The starting design is a 126-residue nanobody that sets all three of its complementarity-determining regions (CDRs) against its target, a DUF4176 domain-containing protein from Bacillota. The structures and effects described here are computed predictions, plausible but unverified by experiment.

Target sequence: MIPLEMPSLLPLGSVVTLKEGSKRIMIIGRLQRDKQTGEWFDYAAVLWPEGLIRSDRVFLFNQEDIRLIHFIGLQDRYEFEFRSVLEEKWKELEQEDKQ

Starting binder sequence: EVQLVESGGGVVQPGGSLRLSCAASGFTFGYHQVYWYRQAAGIERELIASIDKFGKIKYVDSVKGRFTISRDNSENTMYLQMNSLRAEDTGLYYCARRLAWVLLSPSTSIEENMYWGQGTLVTVSS

A model of the two together, with the target as the first chain:
């Protein structure tokens, strides 16, 4: 059994293009759950530069889906501290009752 | 390219068992939630089971206690063990995975955002 490793996530505000798309999207959330299916994704993003204006469109995707990173968002001590919260959440998800 | 290939379907008597497999390729299998759907004649596909990347499992009520979903990430394969089969379990069984990116919108259905396998036929008949 290969253990599931948490990927090293880009910070909020990072702008990327996906392998199966051509548009730029900006990361606004990490470790996000699709409420319809319960599926967890590494990222939630919105179109760059449009953001959410006049569109309730949120893209959910994983680290491996990224083709190009155009910009890496702010990484300060608060962002680093929040990474610990994400890591704790990942461990909780790994340890949840699976049946 | 993402590929999902189902196998293990066949003809079985009521009360019998079958084990379905879904062989996956073209993506990092262990990082994706994977789904079993089925489709009986004249009915839309219905979700019957799913297993996420953390191993959390969901079933629809009609199969709870009879079907068991599992995954082997080292073999890139998902399984569906079907026990105590009934005539109403007859249908095409599909495995599925969400598209590489998912647009969350009130106007799109979950099924429109899936990669699908070809299906494997299960017939429960005396």
């Amino acid at each position: 059994m290969i253990p599931l490793e948490m990927p090293s996530l880009l910070p909020l505000g990072s702008v990327v293009t996906l392998k199966e798309g051509s548009k730029r999207i900006m990361i606004i959330g990490r470790l996000q759950r699709d409420k319809q299916t319960g599926e967890w994704f590494d990222y939630a993003a919105v179109l760059w530069p449009e953001g959410l204006i006049r569109s309730d469109r949120v893209f959910l995707f994983n680290q491996e889906d990224i083709r190009l990173i155009h910009f890496i968002g702010l990484q300060d001590r608060y962002e680093f501290e929040f990474r610990s919260v994400l890591e704790e959440k990942w461990k909780e998800l790994e340890q949840e009752d699976k049946q | 390219e993402v590929q999902l290939v189902e196998s293990g379907g066949g003809v079985v008597q009521p009360g019998g068992s079958l084990r379905l497999s879904c062989a996956a390729s073209g993506f990092t299998f262990g990082y994706h939630q994977v789904y079993w759907y089925r489709q009986a004649a004249g009915i839309e596909r219905e979700l019957i089971a799913s297993i996420d990347k953390f191993g959390k499992i969901k079933y629809v009520d009609s199969v709870k206690g009879r079907f068991t979903i599992s995954r082997d990430n080292s073999e890139n394969t998902m399984y569906l063990q079907m026990n105590s089969l009934r005539a109403e379990d007859t249908g095409l069984y599909y495995c599925a995975r969400r598209l590489a990116w998912v647009l969350l919108s009130p106007s799109t259905s979950i099924e429109e955002n899936m990669y699908w396998g070809q299906g494997t036929l299960v017939t429960v008949s005396s």

Numbering is sequential along each chain and follows no antibody scheme. CDR1 hydrogen-bonds to the target's Glu39 and Glu64, CDR2 rests against its Trp40 and Trp90, and CDR3 pairs with its backbone at Val58 and Leu60. Each variant is built on and compared with the baseline, the best design up to that point.

Ile110Val shortens a CDR3 side chain that lies against target Gln36 and Thr37. It is predicted to make little difference to binding, and isoleucine stays. Valine reaches both residues, so the extra methyl group seems dispensable.

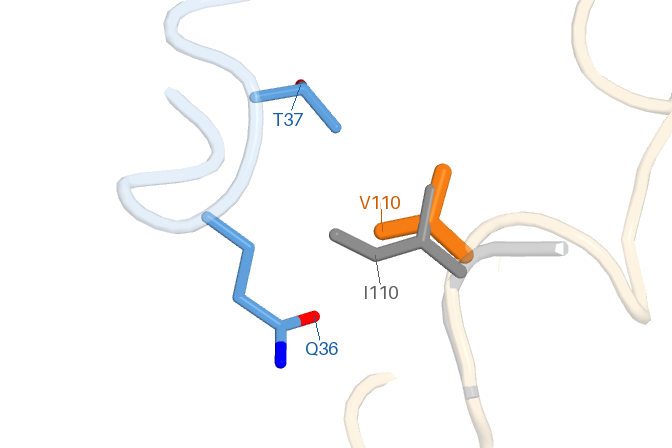
Ile110Val beside target Gln36 and Thr37, with the old side chain in gray, the new one in orange and target residues in blue. Only one of the repeated predictions is pictured each time, with dashes for its possible hydrogen bonds; the text goes by what most predictions agree on, which may be fewer bonds.

Gly55Gln adds a side chain in CDR2, where glycine grazes target Lys98. Predicted affinity roughly matches that of the baseline, which stands. Glutamine finds no lasting partner, and binder Phe54 loses its backbone hydrogen bond to Lys98, apparently at little cost.

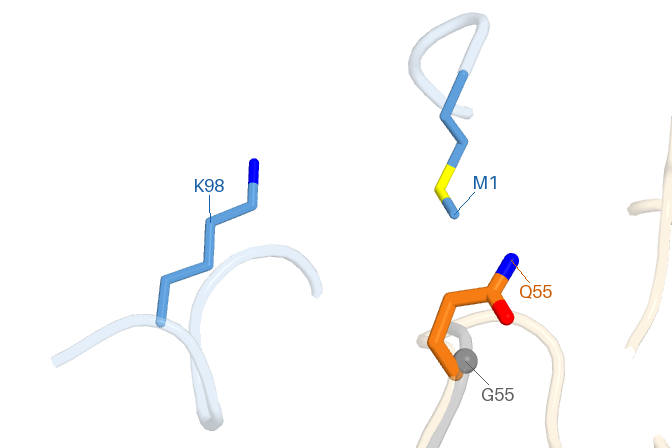
Gly55Gln with target Met1 and Lys98.

His32Tyr replaces a CDR1 histidine that hydrogen-bonds to target Glu64. The substitution is predicted to make the binder far more potent, and this variant becomes the baseline. Tyrosine lies against target Asn62 and Glu64 and hydrogen-bonds to Asp65. Its larger ring and longer reach probably suit this polar patch well enough to outweigh a lost salt bridge between binder Lys53 and target Asp42.

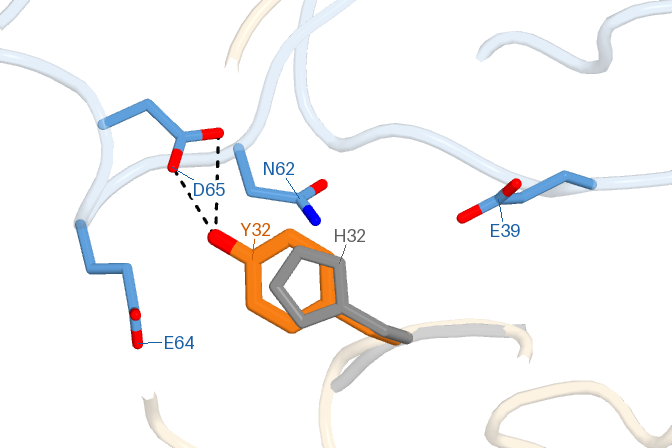
His32Tyr with target Glu39, Asn62, Glu64 and Asp65.

Tyr115Asp changes a CDR3 residue that hydrogen-bonds to target Glu20. It is expected to impair binding and is set aside. Aspartate makes no stable contact, and binder Ala100 leaves target Asp65, although binder Tyr32 and Lys53 gain bonds to target Glu64 and Asp42, respectively. A short, acidic side chain is presumably a poor partner for glutamate.

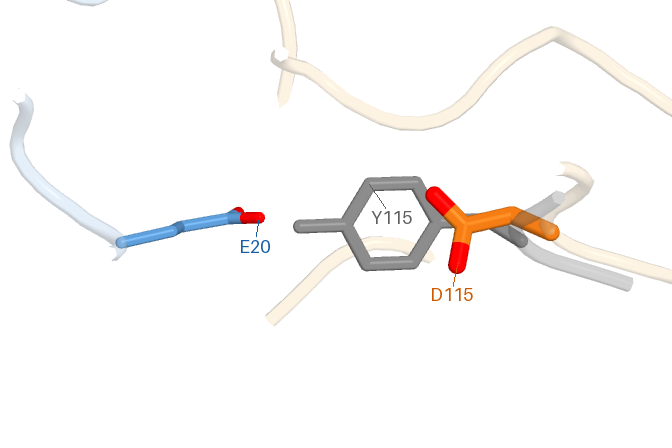
Tyr115Asp with target Glu20.

Phe54Leu alters the CDR2 residue nestled among target Trp40, Trp90, Leu93 and Glu94. Predicted affinity falls far below the baseline, so phenylalanine stays. The variant cannot be placed reliably on the target, leaving its contacts unknown. Leucine is also hydrophobic, but this tryptophan-lined surface may need a broad aromatic face.

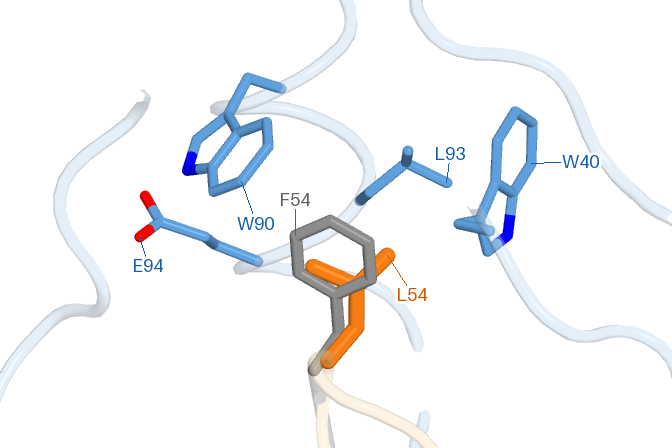
Phe54Leu, laid onto the baseline pose, with target Trp40, Trp90, Leu93 and Glu94.

Leu104Lys puts a charge in CDR3, where leucine pairs with the backbone of target Val58 and leans on Leu60. The binder is expected to be about equally potent, and leucine is retained. Lysine only brushes target Asp56, while binder Tyr31 gains contact with target Glu5. These contacts do not readily explain why losing the old ones costs so little.

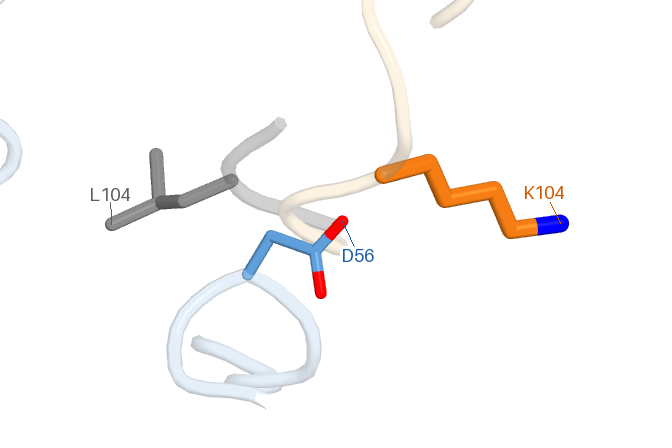
Leu104Lys with target Asp56, the baseline laid onto the variant's pose.

Gln33Lys replaces a CDR1 glutamine that hydrogen-bonds to the backbone of target Thr37 and meets Glu39 through packing and a backbone hydrogen bond. It is predicted to impair binding severely and is dropped. Lysine keeps all these contacts, and binder Tyr32 even gains a hydrogen bond to target Glu64, so the contacts leave the result unexplained. A nearby acid does not guarantee that a positive charge will help.

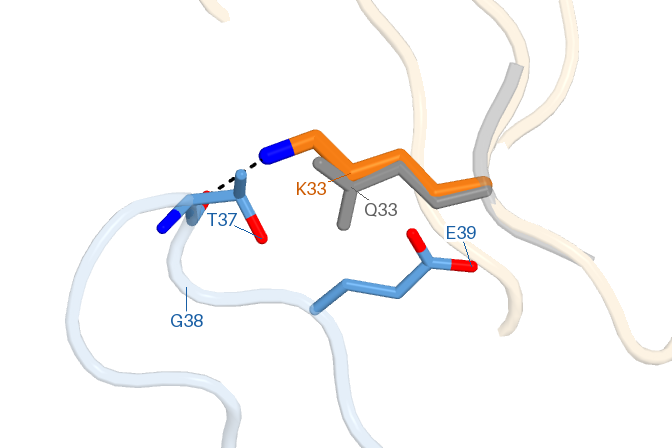
Gln33Lys with target Thr37, Gly38 and Glu39.

Ser105Asn enlarges a CDR3 residue that skims target Asp56. Computed affinity is about level with the baseline, which is kept. Asparagine makes the same glancing contact, suggesting that neither side chain contributes much here.

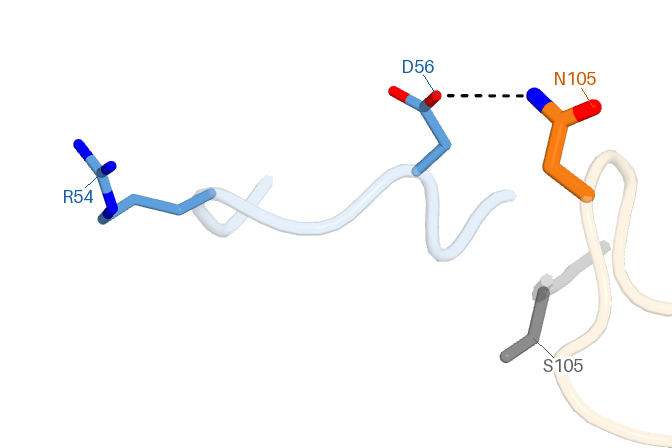
Ser105Asn with target Arg54 and Asp56.

Trp101Phe shrinks a CDR3 ring that rests on target Leu18, Glu20 and Phe59. The modelled binder is about as potent as the baseline, and the substitution is not carried forward. Phenylalanine only grazes target Val58, Phe59 and Leu60, which suggests that the tryptophan's packing brings little net benefit.

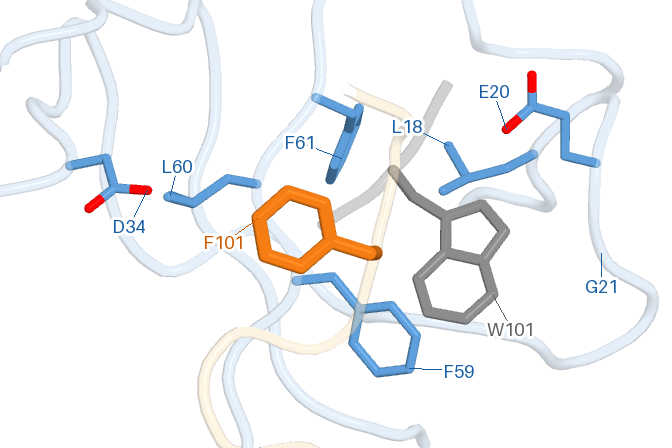
Trp101Phe with target Leu18, Glu20, Phe59, Leu60 and Phe61.

Leu104Arg returns to the leucine that meets target Val58 and Leu60. It is expected to weaken binding, so leucine stays. Arginine keeps the backbone bond but lies against Val58 instead of Leu60. Elsewhere, binder Arg98 loses its bonds to target Asp34 and Thr37, binder Tyr32 leaves target Asn62, and binder Lys56 approaches the like charge of target Arg33. Since lysine is tolerated at position 104, these wider disturbances are a likelier cause than the added charge alone.

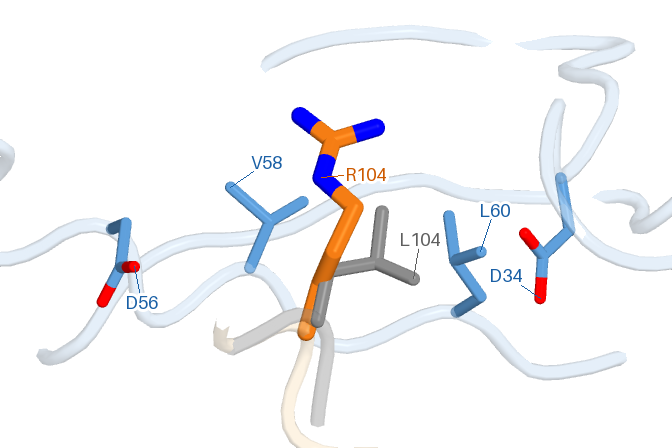
Leu104Arg with target Asp34, Asp56, Val58 and Leu60.

Leu104Asn puts a small amide at the same contact with target Val58 and Leu60. Predicted affinity is essentially unchanged, and the baseline stands. Asparagine preserves the backbone bond and touches both residues, so the position does not appear to require a hydrophobic side chain.

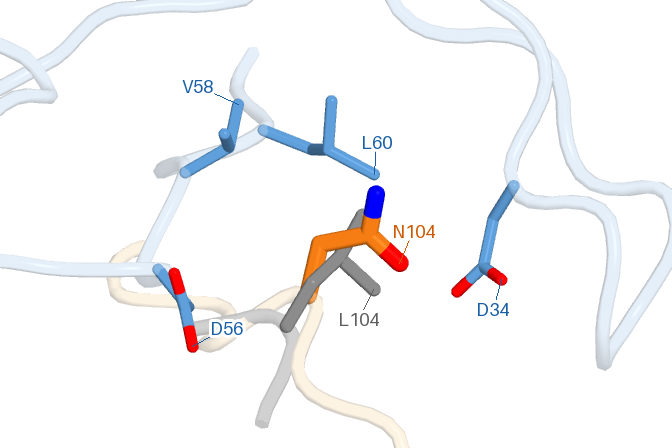
Leu104Asn with target Asp34, Asp56, Val58 and Leu60.

Lys53Phe replaces a CDR2 lysine that lies along target Leu4 and Trp40 and hydrogen-bonds to the latter's backbone. It is predicted to leave the binder far less potent and is discarded. No dependable binding arrangement emerges. Phenylalanine's side chain cannot donate that hydrogen bond, and a rigid, nonpolar ring probably fits poorly near target Asp42.

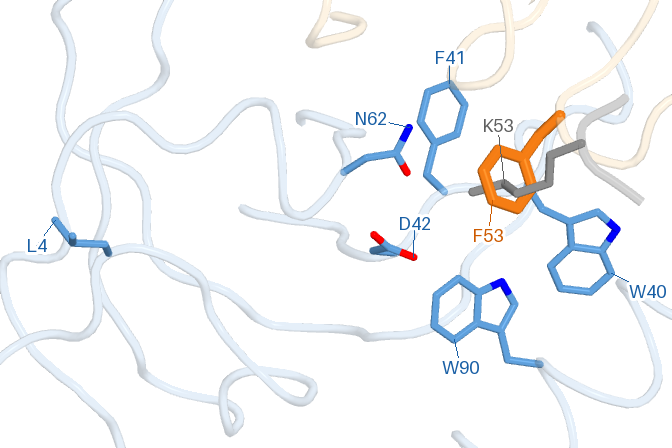
Lys53Phe with target Leu4, Trp40, Asp42, Asn62 and Trp90.

Tyr32Lys exchanges the ring that contacts target Asn62, Glu64 and Asp65 for a flexible, charged chain. It is expected to impair binding greatly, and tyrosine stays. The variant's position on the target is uncertain, but ring shape and hydrogen-bond geometry seem to matter more here than an opposite charge.

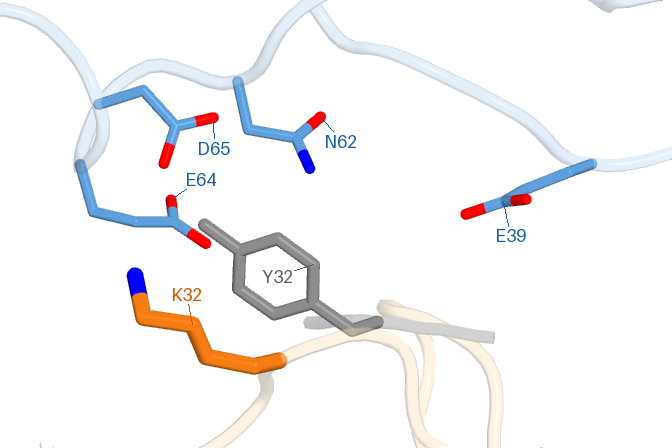
Tyr32Lys with target Glu39, Asn62, Glu64 and Asp65.

Trp101Gly removes the side chain that lies on target Leu18, Glu20 and Phe59. Predicted affinity increases, and this variant becomes the baseline. Glycine forms a backbone-to-backbone hydrogen bond with target Leu60. Binder Tyr31 and Leu103 gain packing against target Glu5 and Val58, respectively, and the backbone of binder Pro106 bonds to target Gln36. Glycine's small size and flexibility may let the loop settle against the target's strand in a way neither aromatic residue allows.

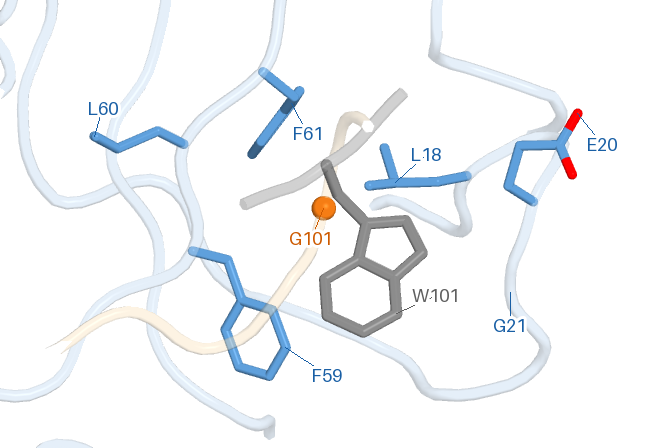
Trp101Gly with target Leu18, Glu20, Phe59, Leu60 and Phe61.

Pro106Gln replaces the CDR3 proline that makes that bond to target Gln36 and also rests on Asp56. The binder is predicted to be about equally potent, so proline is kept. Glutamine has no consistent partner, binder Phe54 gains contact with target Leu4, and packing against target Val58 passes from binder Leu103 to Leu104. These gains and losses may simply balance.

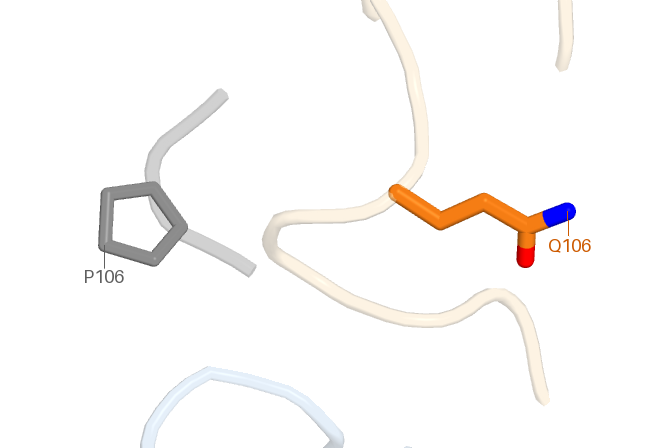
Pro106Gln, with the baseline laid onto the variant's pose.

Lys53Arg lengthens the basic side chain that touches target Leu4 and Trp40 and bonds to the Trp40 backbone. It is predicted to improve binding and is carried forward. Arginine keeps those contacts and adds packing against target Trp90, a salt bridge with Asp42 and a hydrogen bond to Asn62. Binder Tyr32 gains a bond to target Glu64, while binder Pro106 loses its bond to target Gln36. The flat guanidinium group, with several hydrogen-bond donors, likely serves more partners at once than lysine's amine can.

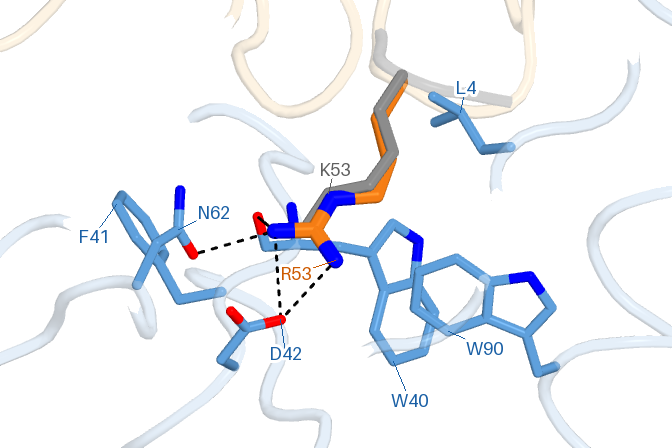
Lys53Arg with target Leu4, Trp40, Asp42, Asn62 and Trp90.

The best design of the series is His32Tyr+Lys53Arg+Trp101Gly. It is predicted to bind far better than the starting design, and its interface is modelled with confidence.

Final binder sequence: EVQLVESGGGVVQPGGSLRLSCAASGFTFGYYQVYWYRQAAGIERELIASIDRFGKIKYVDSVKGRFTISRDNSENTMYLQMNSLRAEDTGLYYCARRLAGVLLSPSTSIEENMYWGQGTLVTVSS

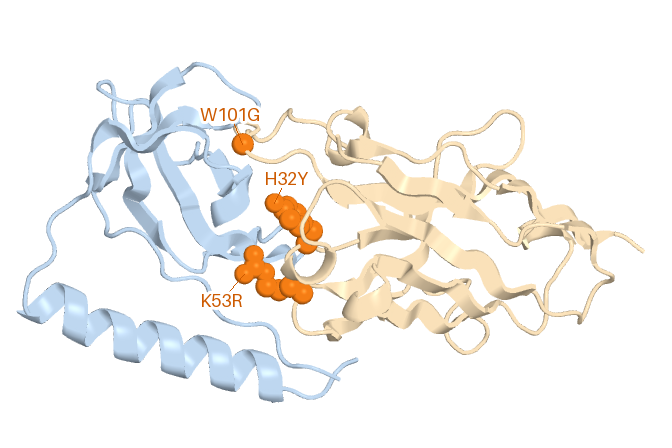
The final complex, with the target in pale blue, the binder in pale orange and His32Tyr+Lys53Arg+Trp101Gly marked by orange spheres.

Against this target, the predictions favor a binder anchored by two adjacent pairs of residues. In CDR1, they favor tyrosine at 32, to pack and hydrogen-bond at target Asn62, Glu64 and Asp65, and neutral glutamine at 33 beside target Thr37 and Glu39. In CDR2, they favor arginine at 53, to reach target Asp42 and the Trp40 backbone, and aromatic phenylalanine at 54 against the target's Trp40 and Trp90.

In CDR3, they favor backbone pairing with target Val58 and Leu60, helped by glycine at 101, along with tyrosine at 115 as a donor to target Glu20. Binder positions 55, 105, 106 and 110 each tolerate the one substitution tried, and 104 accepts lysine or asparagine. The predictions weigh most heavily against lysine at 32 or 33, phenylalanine at 53 and leucine at 54, and also against arginine at 104 and aspartate at 115.